# A nanobody against a carboxymuconolactone decarboxylase-like protein

The surface this nanobody covers is a patchwork of helices and short loops, where small polar residues lie among glutamates and arginines. It belongs to a carboxymuconolactone decarboxylase-like domain-containing protein from Natronolimnobius sp. AArcel1. Every structure and binding effect described here is inferred by computation, and none has been observed experimentally.

Target sequence: MNTELWTETGLTSQESECVILAIARAMDFDYQWHDHVIAARERAGLSRDTILAISREETDAIDEPNRSLVEYAFEFVETAGNISEKTHERIASEYSDNTIAGLAILAGYYVSMVHILRVLDIRLEEEFVGWELENYNS

Starting nanobody: EVQLVESGGGQVETGGSLRLSCQASGSLSDLDEVAWFRQRPGKEREFVATIIRVEGRITYGSSVKGRFTISRDNAKSTVYLQMNSLKPEDTAVYYCYADNPYSYSWGQGTQVTVSS

Co-folded model of the target and the binder:
Amino acid sequence: MNTELWTETGLTSQESECVILAIARAMDFDYQWHDHVIAARERAGLSRDTILAISREETDAIDEPNRSLVEYAFEFVETAGNISEKTHERIASEYSDNTIAGLAILAGYYVSMVHILRVLDIRLEEEFVGWELENYNS
Amino acid sequence: EVQLVESGGGQVETGGSLRLSCQASGSLSDLDEVAWFRQRPGKEREFVATIIRVEGRITYGSSVKGRFTISRDNAKSTVYLQMNSLKPEDTAVYYCYADNPYSYSWGQGTQVTVSS
């Protein structure tokens, strides 16, 4: 089920990692940030500058379409999915309805994972990469 | 685990064209995304272009948009990068990348050198 959902979103790996990192940052969840910094850098090729901009919530420093996705993800967390018309219109200008649905499902999935992993007290077993990549040299 | 082999790199003059190929070991229909990245001298690897299986959506990096075209040939399990109007700044090792839900792979890279 989840595997088929991920393959049907229509987002690139970089776009997906931007959303995931923004959610982890907005919810201050180090486990998800850590794992997805590694995935973003080593799998998706997302730049360090973009990751730092997400961490600092400096979205003006992020190129489109990733900027709009990060802003969507921050708003998704802050409003519990009550996405403003302005934010929806920015996303809809870039993405099909099918991809917008996939984006919402991806964001909801990663919010739920933060809650679940916190309830289960799942902790990092290695040094945290750092919110500004202090402990990560890739 | 998919294997990726790049080819088509070489030396070309400014303004010239090259076509890179990335041949995958299996069907492209088993891959969610196939992309090109490049690493310019002294720089980190950067995104160039991608094609996504879902909807066939194509995305380009801002520095190559309008000059480069990604395409695929499912029968040959190959993804292409047509590079036109090449500039010295396009000199880099070009890497093919592909993934699915279970794995991802990088090719070994092919050198492109654009002389002035």

Numbering runs sequentially along each chain and follows no antibody scheme. Each candidate makes one change to the template, the best design so far, and is judged against it.

## CDR3 and CDR1

What happens with Y104Q, which replaces a CDR3 tyrosine lying against the target's Arg43? Predicted affinity decreases, and the starting design remains the template. No reliable bound arrangement emerges, so we cannot inspect new contacts. An aromatic ring offers arginine a broad surface to rest on, which a flexible glutamine probably cannot match.

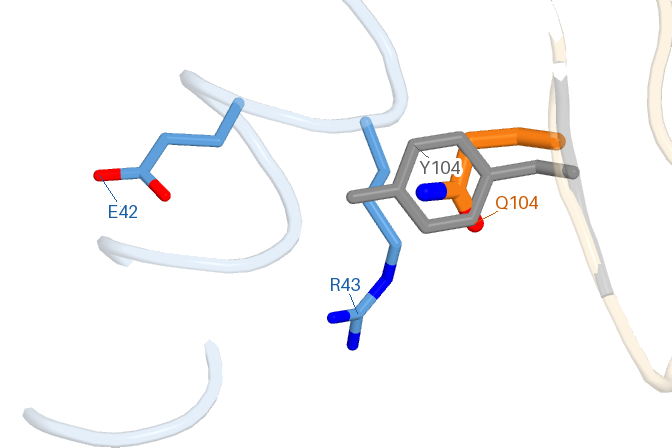
Y104Q near target Glu42 and Arg43, with the old side chain in gray, the new one in orange and target residues in blue. The close-ups each come from a single predicted structure, whose polar contacts are dashed; the text counts only contacts that most of the models share.

How about D32N, which removes the charge from a CDR1 aspartate resting on the target's Thr7? The change is predicted to improve binding and enters the template. Asn32 still rests on Thr7, while in the framework Phe37 gains contact with target Gln14, and Glu44 lies against target Arg48 and hydrogen bonds to its backbone. The local contact does not explain the gain, though a neutral amide may be more comfortable near the target's acidic first helix.

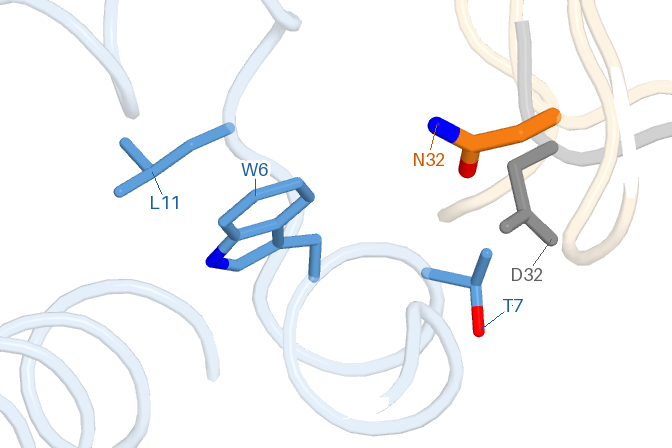
D32N with target Trp6, Thr7 and Leu11.

Next door, the binder's Glu33 sits against target Thr12 and hydrogen bonds to the side chain and backbone of Ser13. What does E33Q do? Predicted affinity increases greatly, and this change is carried forward too. Gln33 keeps Thr12 and a bond to Ser13, gives up the backbone bond, and adds one to target Gln14. The binder's Tyr102 also gains a hydrogen bond to target Glu4. An amide can donate as well as accept hydrogen bonds, and it probably costs less to bury here than a carboxylate.

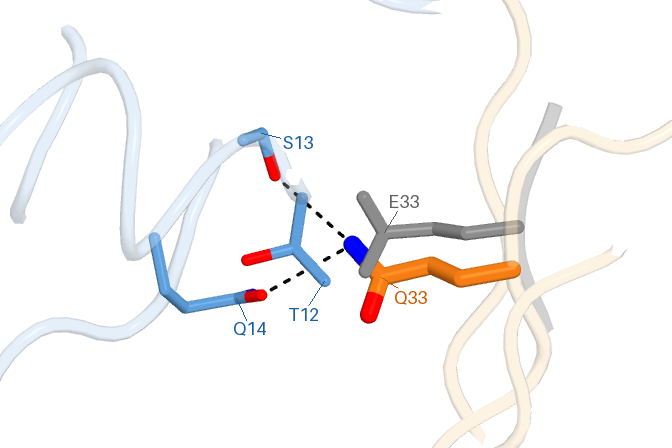
E33Q with target Thr12, Ser13 and Gln14.

## CDR3 beside the target's Arg43

The binder's Tyr104 now lies across target Glu42 and Arg43. How does an acid fare there, in Y104D? The change is predicted to impair binding severely and is dropped. Asp104 touches Arg43 but forms no salt bridge, and contact with Glu42 disappears. So do the hydrogen bonds from binder Gln33 to Ser13 and from Tyr102 to Glu4. Aspartate is probably too small to replace the ring, and Glu42 may repel it.

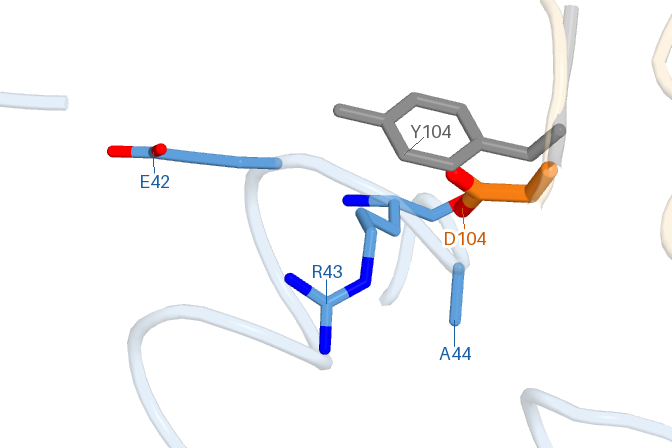
Y104D with target Glu42, Arg43 and Ala44.

What about Y97E, where the CDR3 tyrosine hydrogen bonds to the backbone of target Arg43? Predicted affinity is essentially unchanged, so the template keeps tyrosine. Glu97 only brushes Arg43, but the binder's Asp99 now lies against that arginine and forms a salt bridge with it. Binder Gln33 gains a bond to the Ser13 backbone, while Ser62 loses one to target Asp63. The gains and losses appear to cancel.

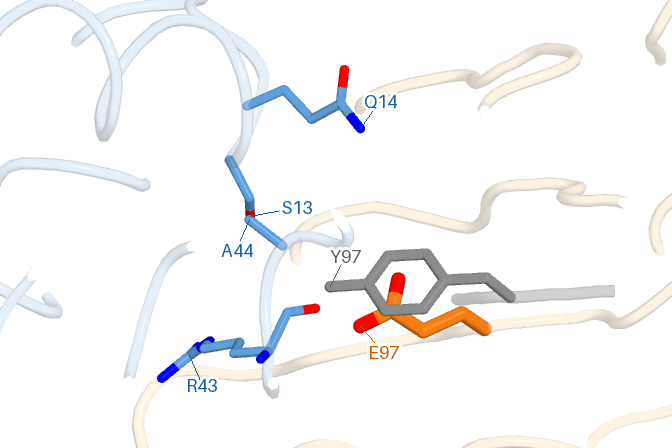
Y97E with target Ser13, Gln14, Arg43 and Ala44.

## CDR2 and CDR3 across the two patches

In CDR2, Val54 nestles against the target's Glu8 and Gly10. What follows from making it polar with V54N? Predicted affinity decreases sharply, and valine stays. Asn54 merely grazes Thr7, Glu8 and Gly10, and the binder's Tyr102 loses its bond to Glu4. Glycine leaves the backbone exposed, and a compact nonpolar group probably fits over it better than an amide that finds no hydrogen bond partner.

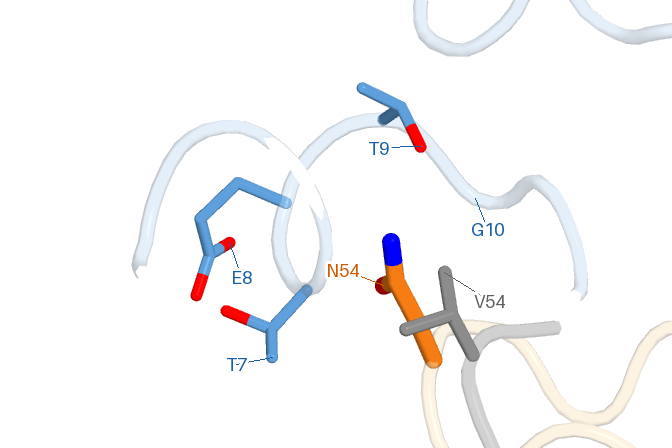
V54N with target Thr7, Glu8, Thr9 and Gly10.

And if Y97V puts a valine in place of the tyrosine bonded to the target's Arg43 backbone? This is predicted to impair binding greatly, and the template stands. The candidate has no dependable pose. Since glutamate is tolerated, loss of the ring alone cannot be the explanation. Valine may be too short, too nonpolar or awkwardly branched for this site.

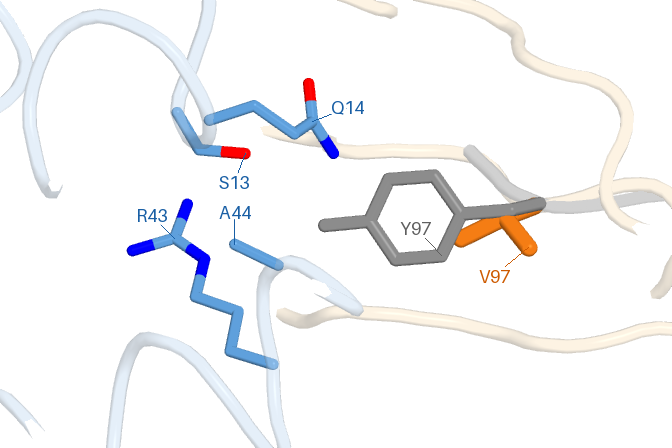
Y97V laid onto the earlier design's pose, with target Ser13, Gln14, Arg43 and Ala44.

How does V54H compare with the valine that covers target Glu8 and Gly10? Predicted affinity decreases, so histidine is not kept. His54 makes only glancing contact with Gly10 and leaves Glu8. Like asparagine, it is flat and polar, which supports the inference that this spot prefers a compact hydrocarbon.

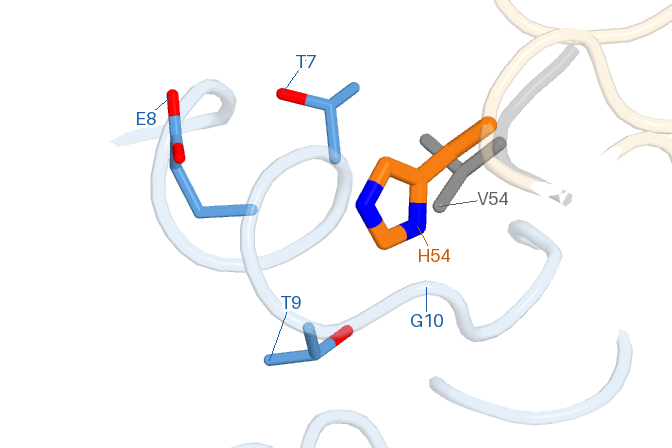
V54H with target Thr7, Glu8, Thr9 and Gly10.

The binder's Arg53 forms a salt bridge with target Glu8. What comes of R53K, which preserves the positive charge? The swap is predicted to impair binding and is set aside. Lys53 holds no lasting contact with the target, and neighboring Val54 loses Glu8 as well. Arginine's longer reach and broad guanidinium group probably secure the glutamate in a way that charge alone does not.

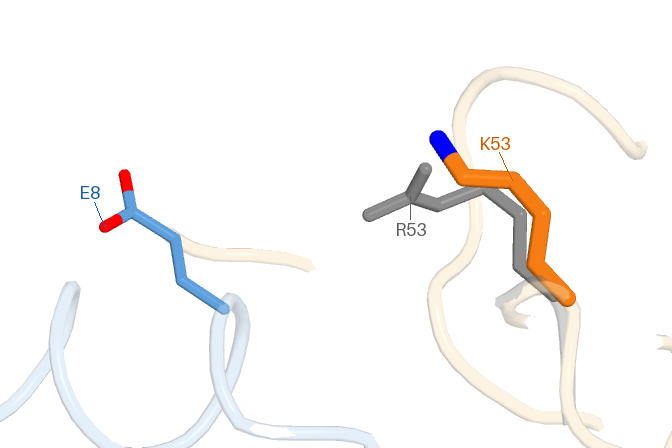
R53K with target Glu8.

What does a positive charge do in Y104K, replacing the ring that spans target Glu42 and Arg43? Predicted affinity decreases steeply, and tyrosine is retained. No bound arrangement can be trusted for this candidate. Arg43 might repel lysine, but neutral, negative and positive replacements have all lost ground, so the missing ring is the likelier common cause.

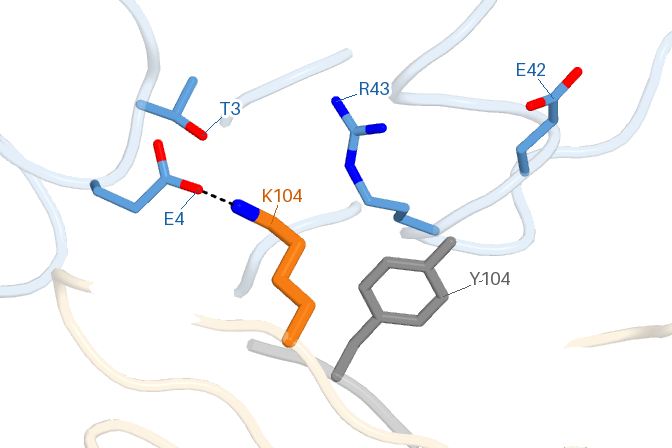
Y104K with target Thr3, Glu4, Glu42 and Arg43.

## CDR2 along the target's first loop

The binder's Ile52 contacts target Gly10 and Thr12. What is the effect of trimming one carbon with I52V? Predicted affinity increases, and valine joins the template. Val52 keeps Gly10 and lets go of Thr12, while the backbone of binder Ser62 gains a hydrogen bond to target Asp63. The smaller side chain may let the nanobody settle more favorably, although the contacts do not establish that.

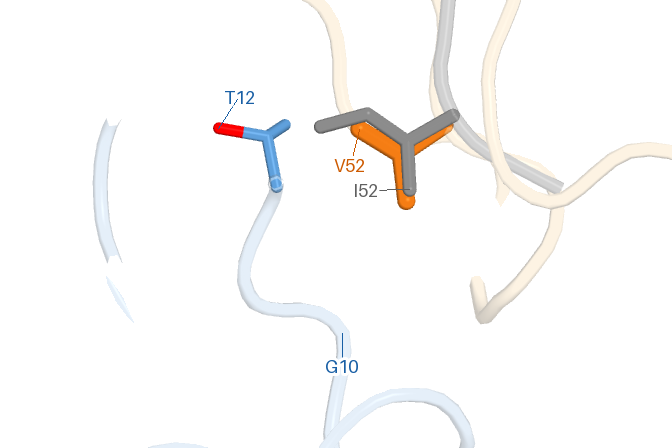
I52V with target Gly10 and Thr12.

Nearby, the binder's Thr50 hardly reaches target Thr12. How does the longer side chain of T50Q fare? It is predicted to impair binding, so threonine remains. Gln50 skims Thr12, Gln14 and Glu15 without engaging them firmly. Binder Gln33 and Tyr97 both lose hydrogen bonds to Ser13, and the Ser62 backbone loses its bond to Asp63. The extra bulk seems to disturb an existing network while contributing little.

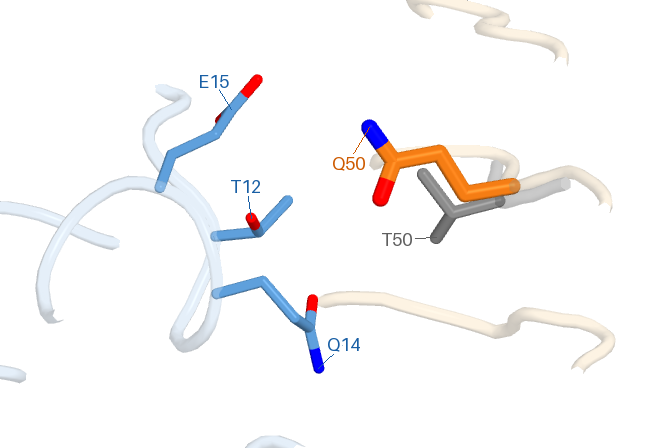
T50Q with target Thr12, Gln14 and Glu15.

## Around Arg43 and Ser96

In CDR3, Ser103 makes only faint contact with target Arg43. What does S103M bring? Predicted affinity stays about level, and the template keeps serine. Met103 hydrogen bonds to Arg43 through its own backbone, which requires no particular side chain. The methionine itself appears to find little to do.

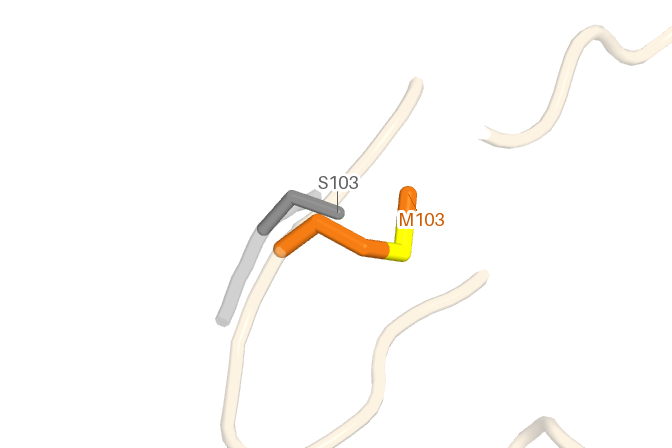
S103M, with no target residue close enough to be drawn.

In this template, binder Tyr97 hydrogen bonds to target Ser13 and to the Arg43 backbone, and also leans on Arg43. Where does Y97I take us? Predicted affinity decreases heavily, and the change is discarded. Ile97 has no consistent target contact. Binder Gln33 and Phe37 leave Gln14, shifting toward Ser13 and Ala44 respectively, and Glu44 loses its bond to the target's Arg48 backbone. Together with the valine and glutamate results, this suggests that position 97 suits a long, polar-tipped side chain better than a branched hydrocarbon.

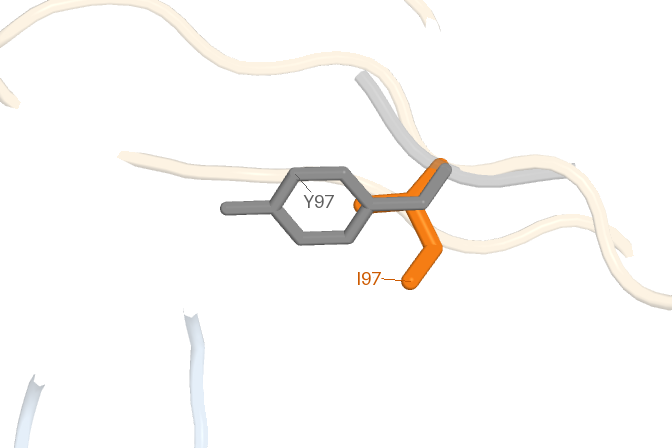
Y97I with the old binder laid onto the new pose and no target residue close enough to be drawn.

What about E55V, at a CDR2 glutamate that hydrogen bonds to target Ser96? The change is predicted to impair binding, and glutamate stays. Val55 makes no sustained contact, and the binder's Ser62 backbone again loses Asp63. Valine cannot accept the serine's hydrogen bond through its side chain, which probably loosens this edge of the interface.

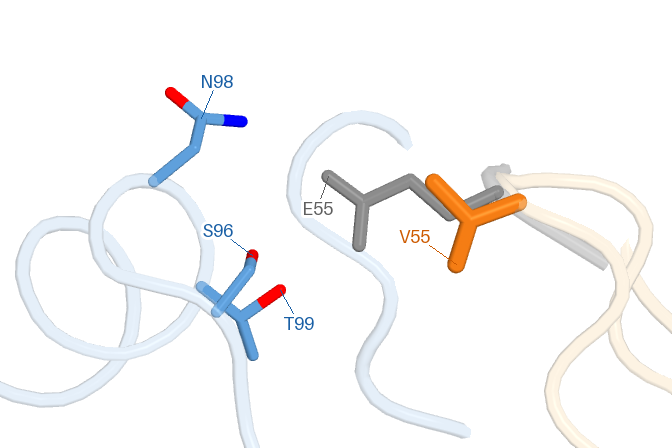
E55V with target Ser96, Asn98 and Thr99.

## What the target wants

The best design overall is D32N/E33Q/I52V. Its predicted affinity increases greatly over the start, and its interface is modelled with confidence.

Final nanobody: EVQLVESGGGQVETGGSLRLSCQASGSLSDLNQVAWFRQRPGKEREFVATIVRVEGRITYGSSVKGRFTISRDNAKSTVYLQMNSLKPEDTAVYYCYADNPYSYSWGQGTQVTVSS

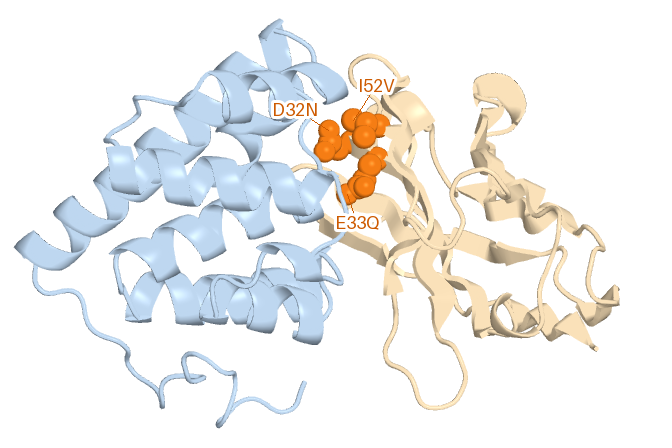
The final complex, with the target in pale blue, the binder in pale orange and the side chains that differ from the start as orange spheres.

The predictions favor neutral amides at binder positions 32 and 33, facing target Thr7 and the stretch from Thr12 to Gln14. Over target Gly10 they favor compact valines at 52 and 54, accompanied by Arg53 to pair with Glu8 and Glu55 to bond with Ser96. Beside target Arg43, they favor tyrosine's ring at 104 and a long polar side chain at 97, either tyrosine or glutamate. Position 103 appears more permissive.

Other modelled contacts go untested, including binder Arg57 with target Gly10, Glu15 and Tyr95, and framework Glu44 with Arg41 and Arg48. Among the changes tried, the predictions argue against giving up the ring at 104, branched hydrocarbons at 97 or 55, polar replacements at 54, lysine at 53 and the added bulk of glutamine at 50.